# A nanobody against a Bacillaceae nucleotidyltransferase domain-containing protein

Target sequence: MYGLSQYSKGELTSIIMSHIDETLDDFDLDIKKIAIIGSRLYGNFHAESDLDIVIEYSGTEREDDVFHNLMEEPLYIDHIKVDFLPYWDLNGEGIGNRKHIVLFDDSYHYY

Starting nanobody (VHH): QVQLVETGGGLVQAGGSLRLSCVASGGTSSITAMGWFRQAPGKERDFVAGISIKKGRTYYQDSVKGRFTISRDNAKNTVYLQMNSLKPEDTAVYYCKAIKRSPDSPREVSSVWGRGTLVTVSS

Structure prediction before any mutation:
Amino acid sequence: MYGLSQYSKGELTSIIMSHIDETLDDFDLDIKKIAIIGSRLYGNFHAESDLDIVIEYSGTEREDDVFHNLMEEPLYIDHIKVDFLPYWDLNGEGIGNRKHIVLFDDSYHYY
Amino acid sequence: QVQLVETGGGLVQAGGSLRLSCVASGGTSSITAMGWFRQAPGKERDFVAGISIKKGRTYYQDSVKGRFTISRDNAKNTVYLQMNSLKPEDTAVYYCKAIKRSPDSPREVSSVWGRGTLVTVSS
Repeated sequence: MYGLSQYSKGELTSIIMSHIDETLDDFDLDIKKIAIIGSRLYGNFHAESDLDIVIEYSGTEREDDVFHNLMEEPLYIDHIKVDFLPYWDLNGEGIGNRKHIVLFDDSYHYY
Repeated sequence: QVQLVETGGGLVQAGGSLRLSCVASGGTSSITAMGWFRQAPGKERDFVAGISIKKGRTYYQDSVKGRFTISRDNAKNTVYLQMNSLKPEDTAVYYCKAIKRSPDSPREVSSVWGRGTLVTVSS
């Protein structure tokens, strides 16, 4: 991953999960998948481009409430802003046909 | 300033077990996650397992799932790695890592590494 190649998938997952745990502490949600999308997966991104992260979750929380709370508490990794794109898993697959790198996938183990 | 000290490394036969410990000290309230990485000779440092501090979510590299278990004792600021069914390919220096909020910019995170502990698995 350009601009963050010193970080492993596991390290990025840990950073993102700890941020979600702190920011959405009071929310009733369960993270099912985390993936990288956006311009950093293509050869034409700028070094200062945001890191776009899809979060697929289950639970009772509305997507716009999750989005708003994550945007109110931004996360930076090596001065790169992380842009979160939350998708409730019952609305379908949020990644769709986009190029992506899966960081975390718990979608077939726990209910 | 956060400091991490690993213990529990050593020599073990394949199929055996070891438990690694990582004690965190200094400014530990800023720690949001801890984990284990390993570096085999001639290889890059690779992720092994991680745990978030607040909710205790755990993450594992696929090659260690089912064999290794990460856990934390919050009262002791200690993270453990229980390693079972060890294989020669698990031989490496194991490093503890903490992710913490930067004091000047709390929305920025940074990493703190331990000194490492050697694990050797003989066939």

The site spans a target helix running through G10 to E22 and a stretch from E72 to H79 that includes a short strand. The nanobody's CDR1, CDR2 and framework face the helix, while CDR3 reaches both regions. Numbering is sequential along each chain.

All structures and effects here are computed, with outcomes drawn from comparing predicted interfaces, and nothing is measured. Each trial is made on the reference, the best design so far, and compared with it.

## 1. Positions 33 and 108

Changing A to V at position 33 (CDR1) and E to D at position 108 (CDR3) improves predicted binding. V33 rests against target S14, which alanine only grazes. D108 keeps glutamate's contacts, adds a hydrogen bond to target H79 and no longer brings its charge close to target D78.

Elsewhere, binder K55 gains salt bridges to target D21 and D25, while binder T32 and S52 lose hydrogen bonds. Neither mutation can be credited alone, and both enter the reference.

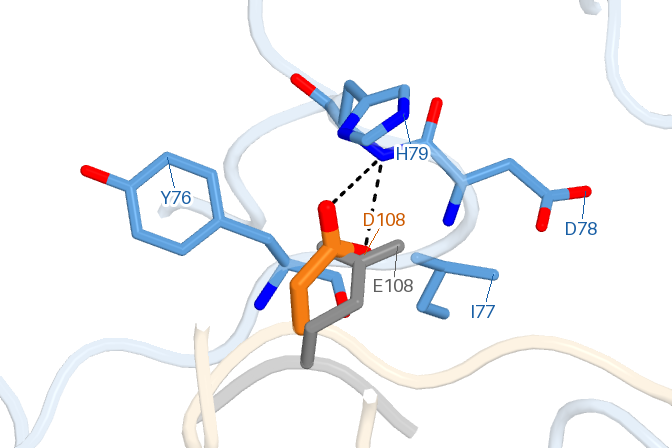
E to D at position 108 beside target Y76, D78 and H79, with the old side chain gray, the new one orange and the target's residues blue. Dashes in these pictures mark polar contacts in a single prediction; the text counts only contacts that most of the models share.

## 2. Position 59

With Y to R at position 59, in CDR2, predicted binding is unchanged. Tyrosine lies across target T13, S14, M17 and F104, whereas arginine touches G10 and T13. The full aromatic footprint appears dispensable, but the reference keeps tyrosine.

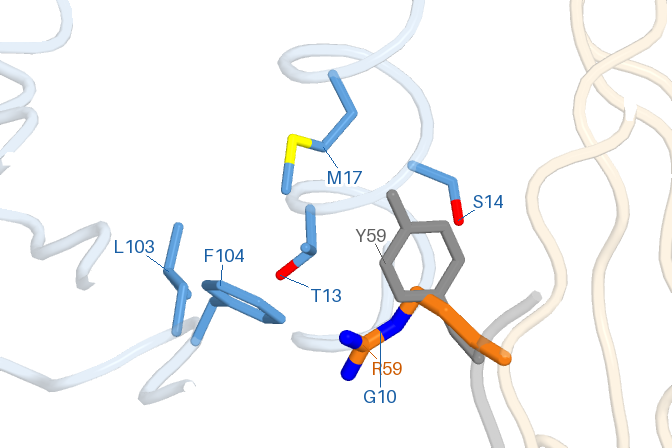
Y to R at position 59, near target G10, T13, S14, M17 and F104.

## 3. Position 111

The mutation S to G at position 111, in CDR3, comes out ahead in the prediction. Both residues only brush target Y7, so the contacts do not explain the gain. Glycine's backbone freedom may help the loop settle, and G111 is carried forward.

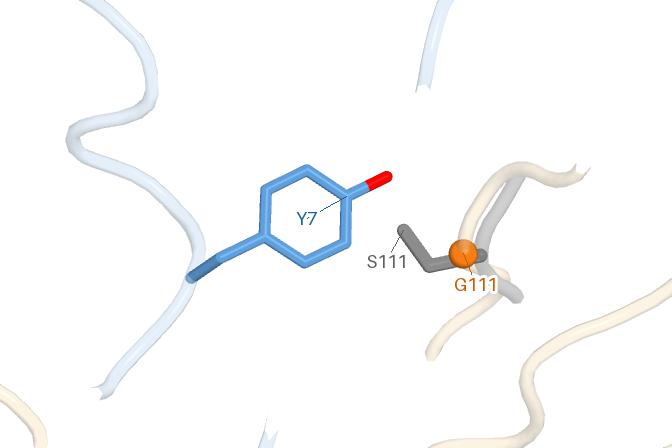
S to G at position 111, near target Y7.

## 4. Position 107

Changing R to W at position 107, in CDR3, leaves computed binding level. Arginine contacts target P74 and forms a salt bridge with E73. Tryptophan spreads over H19, E22, T23 and E73, hydrogen bonding to the last, and the backbone bond to Y76 persists.

Binder D108 loses its bond to the backbone of target D78, so gains and losses may cancel. Arginine stays.

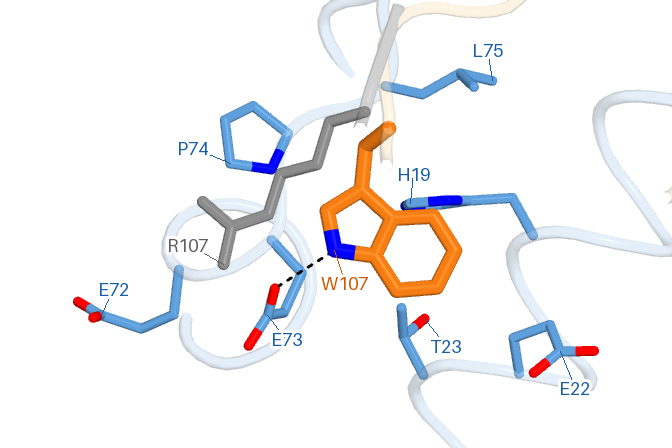
R to W at position 107, among target H19, E22, T23, E73 and P74.

## 5. Position 59

For Y to L at position 59, the prediction shows no real difference. Leucine keeps target T13 and F104 and adds G10, but gives up S14 and M17. A smaller nonpolar group seems adequate here, though it is not adopted.

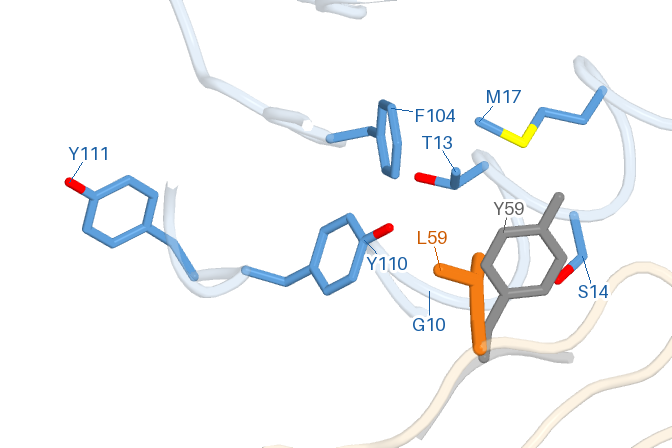
Y to L at position 59, near target G10, T13, S14, M17 and F104.

## 6. Position 33

The design with V to Q at position 33 is a poorer predicted binder. Glutamine still meets target S14, but binder Y59 loses target T13 and binder I99 loses target E11. The longer, polar side chain may fit less snugly against the helix and disturb the surrounding packing. Valine remains.

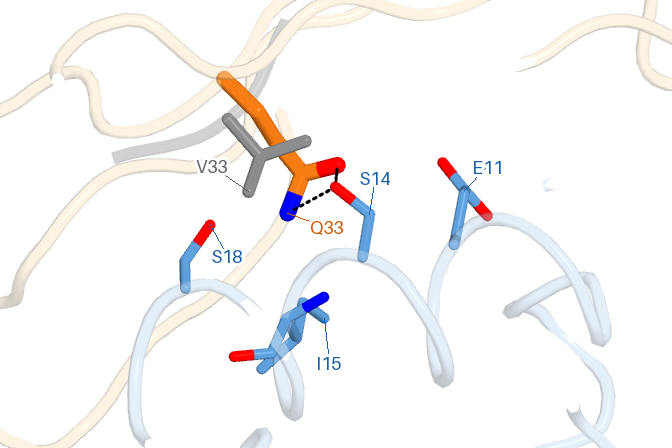
V to Q at position 33, facing target E11, S14, I15 and S18.

## 7. Position 59

Computed binding holds steady with Y to F at position 59. Phenylalanine covers the same target residues, T13, S14, M17 and F104, suggesting that the hydroxyl adds little. The reference stands.

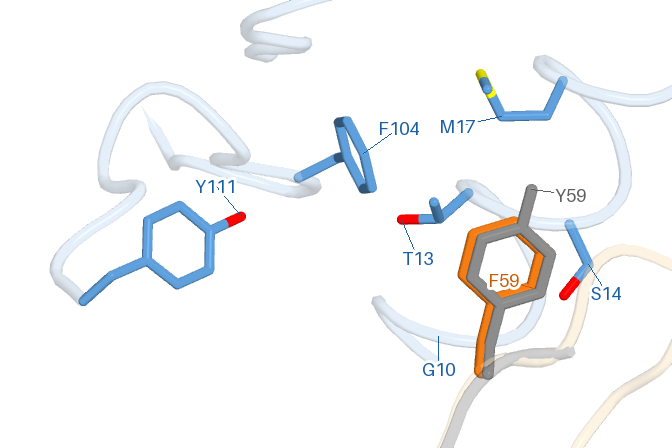
Y to F at position 59, near target T13, S14, M17 and F104.

## 8. Position 52

With S to T at position 52, in CDR2, computed binding goes up. Serine makes only glancing contact with target S18 and D21, while threonine sits against S14 and S18. Framework F47 also gains contact with target E11. The added methyl probably fills a small gap beside the helix, and T52 joins the reference.

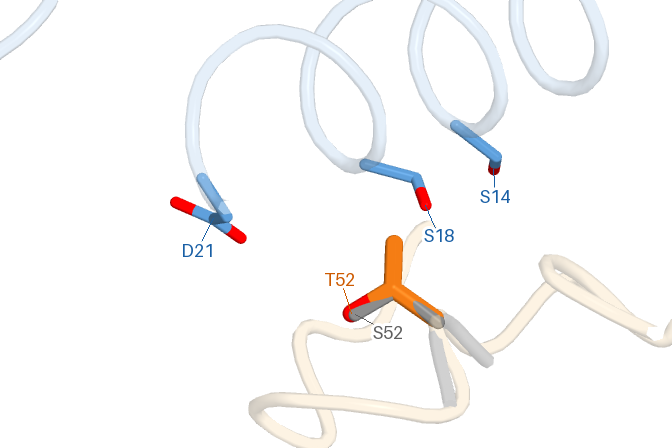
S to T at position 52, facing target S14, S18 and D21.

## 9. Position 52

Changing T to H at position 52 puts the design far behind in the prediction. Histidine hydrogen bonds to target S18 and E22 but loses S14. Binder T32 also loses its backbone bond to target S18, and binder V33 and F47 lose target I15 and E11, respectively.

The ring is probably too bulky for a space that suits threonine, and its new bonds do not compensate. T52 is retained.

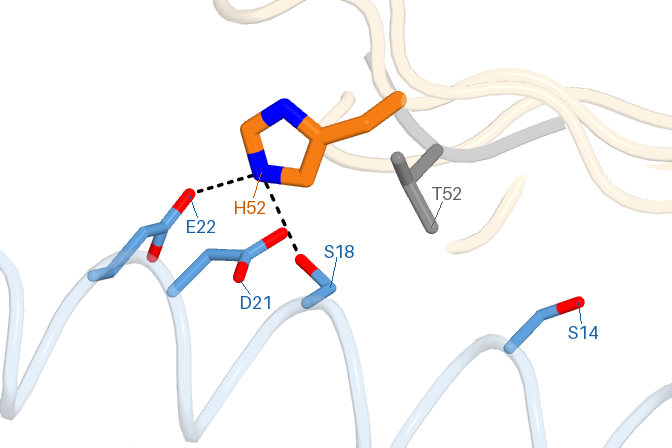
T to H at position 52, facing target S14, S18, D21 and E22.

## 10. Position 110

Predicted binding is unchanged by S to G at position 110, in CDR3. Both residues sit at the fringe of target Y7 and D78, so there is little contact to lose. Serine stays.

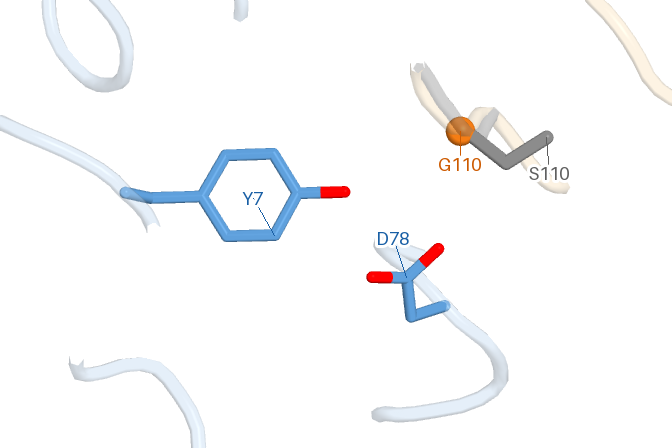
S to G at position 110, near target Y7 and D78.

## 11. Position 107

The mutation R to L at position 107 comes out even in the prediction. In the current reference, arginine contacts target P74 and bonds to Y76 backbone to backbone. Leucine does both and adds E73, while binder R101 loses its salt bridge to target E22. A positive charge at 107 appears optional, but leucine is not kept.

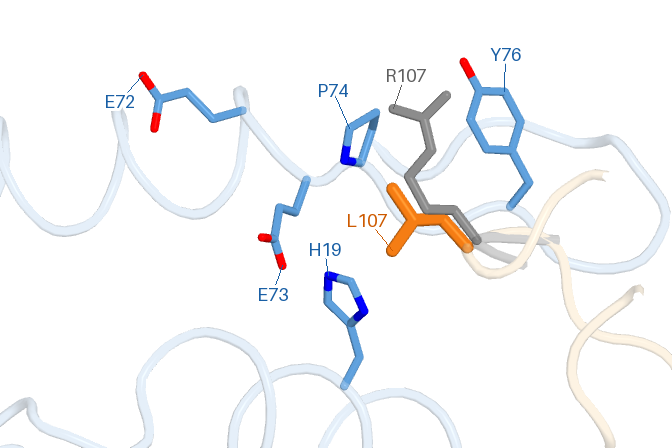
R to L at position 107, near target E73, P74 and Y76.

## 12. Position 54

After K to R at position 54, in CDR2, computed binding is about the same. Arginine preserves the salt bridge to target D25 and adds a hydrogen bond to the backbone of D21. Binder T32 loses its bond to target S18, and binder K55 its salt bridge to target D21. Either basic residue seems to suit this acidic patch, and lysine remains.

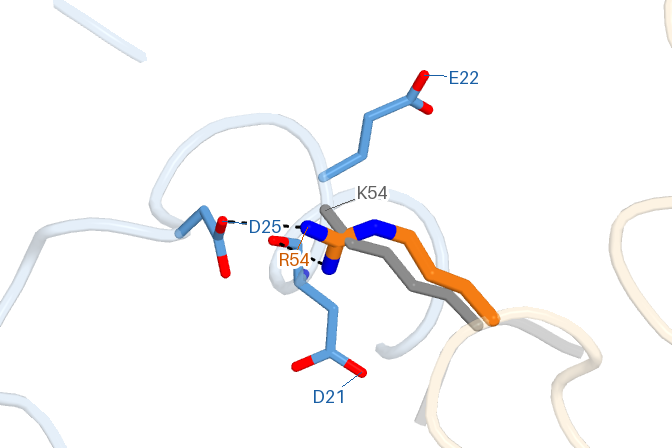
K to R at position 54, near target D21, E22 and D25.

## 13. Position 107

A design with R to G at position 107 is expected to bind about as well as the reference. Contact with target P74 disappears, but the backbone bond to Y76 survives, and binder K97 and G111 gain hydrogen bonds to target Q6 and Y7, respectively. Position 107 seems to contribute mainly through its backbone. The reference is unaltered.

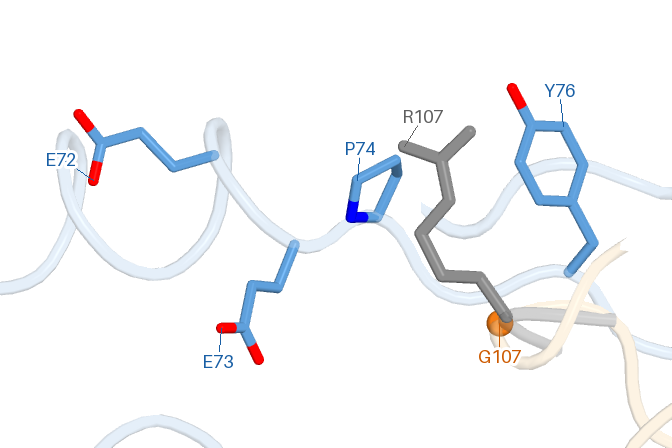
R to G at position 107, near target E73, P74 and Y76.

## 14. Positions 50 and 97

Combining G to R at position 50 (CDR2) with K to I at position 97 (CDR3) sharply reduces predicted binding. In the reference, G50 just reaches target S14, and K97 forms a salt bridge with target E11. The variant cannot be placed reliably on the target, so its contacts are unknown.

Arginine may crowd the helix, and isoleucine cannot pair with E11, but these effects cannot be separated. Both mutations are dropped.

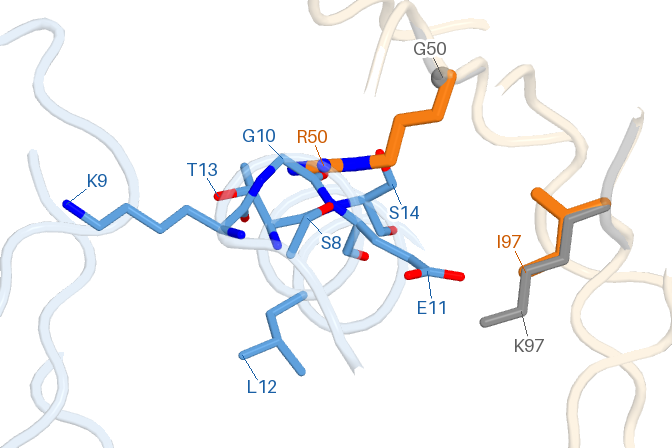
G to R at position 50 and K to I at position 97, laid onto the earlier design's pose near target G10, E11 and S14.

## 15. Position 59

Tried on the current reference, Y to F at position 59 again leaves predicted binding unchanged. The ring keeps all of tyrosine's partners, although binder K55 loses its salt bridge to target D21. Tyrosine stays.

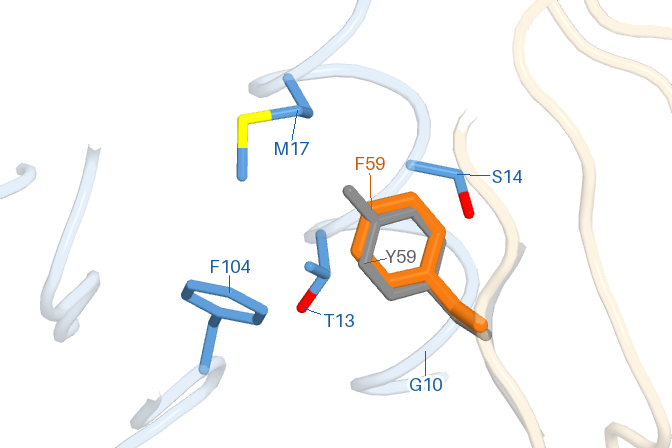
Y to F at position 59, beside target T13, S14, M17 and F104.

## 16. Position 110

The prediction is level for S to T at position 110. Threonine hydrogen bonds to target D78, which serine only skims. A bond at this edge may be worth little because water competes for it, and the mutation is not adopted.

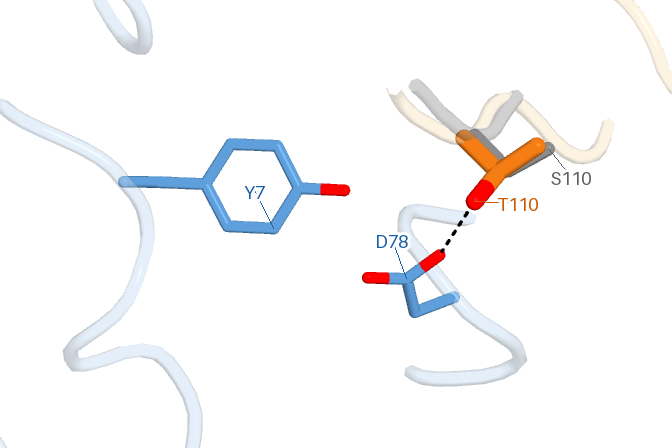
S to T at position 110, near target Y7 and D78.

## 17. Positions 59 and 101

Together, Y to Q at position 59 and R to K at position 101 (CDR3) make no clear difference to computed binding. Of tyrosine's partners, glutamine keeps only target T13, while lysine preserves arginine's salt bridge to target E22. This fits a tolerant position 59 and interchangeable basic residues at 101, but neither mutation is carried forward.

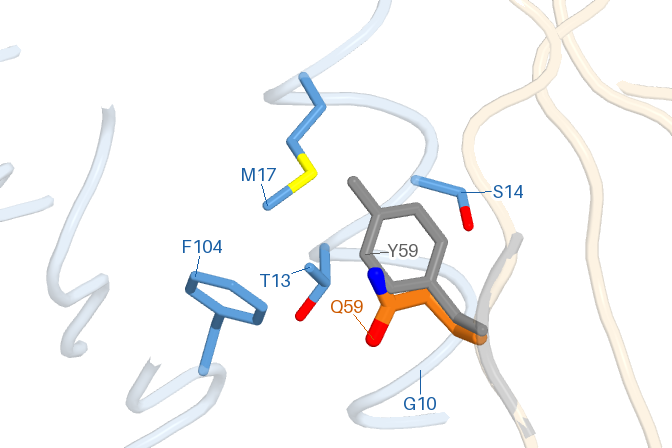
Y to Q at position 59, near target T13, S14, M17 and F104.

## 18. Position 110

With S to H at position 110, predicted binding stays much as it is. Histidine hydrogen bonds to target D78 and leans on D78 and H79, while binder T32 loses its backbone bond to target S18. Extra contact here again brings no net gain, so serine remains.

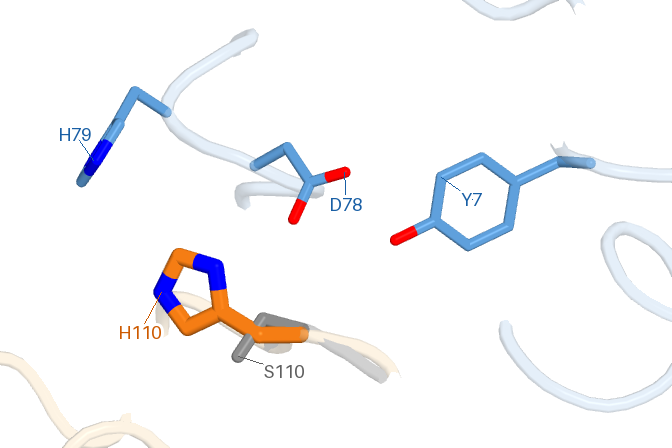
S to H at position 110, near target Y7, D78 and H79.

## The final design

The best design is the reference from trial 8, carrying V33, T52, D108 and G111. Its interface is modelled with confidence, and it is expected to be a much stronger binder than the start.

Final sequence: QVQLVETGGGLVQAGGSLRLSCVASGGTSSITVMGWFRQAPGKERDFVAGITIKKGRTYYQDSVKGRFTISRDNAKNTVYLQMNSLKPEDTAVYYCKAIKRSPDSPRDVSGVWGRGTLVTVSS

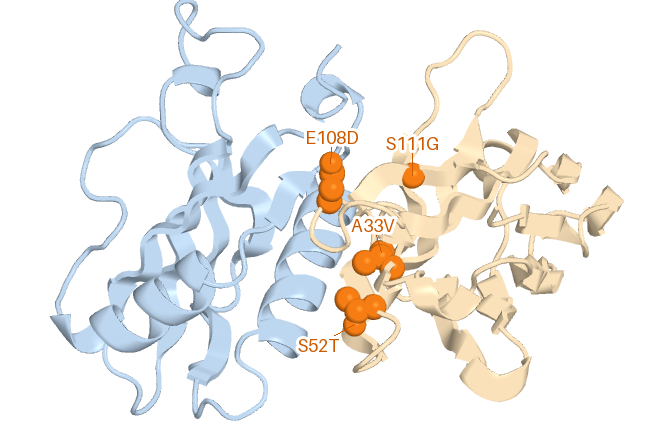
The final complex, with the target pale blue, the binder pale orange and side chains that differ from the start as orange spheres.

## What this target wants from a binder

Against the helix at target S14, I15 and S18, the predictions favor compact, branched side chains: threonine at binder position 52 and valine at 33. They disfavor histidine at 52 and glutamine at 33.

The target's acidic residues pair with basic ones in the model: E11 with binder K97, D21 and D25 with binder K54, K55 and R57, and E22 with binder R101. Replacing G50 with arginine while removing the charge at 97 is a combination to avoid.

Along target Y76 to H79, the favored design uses backbone hydrogen bonds from binder positions 107 and 109, with aspartate at 108, although that residue's benefit is not isolated. Glycine is preferred at 111. Binder positions 59, 107 and 110 accept varied side chains, and none of the replacements tried there improves predicted binding.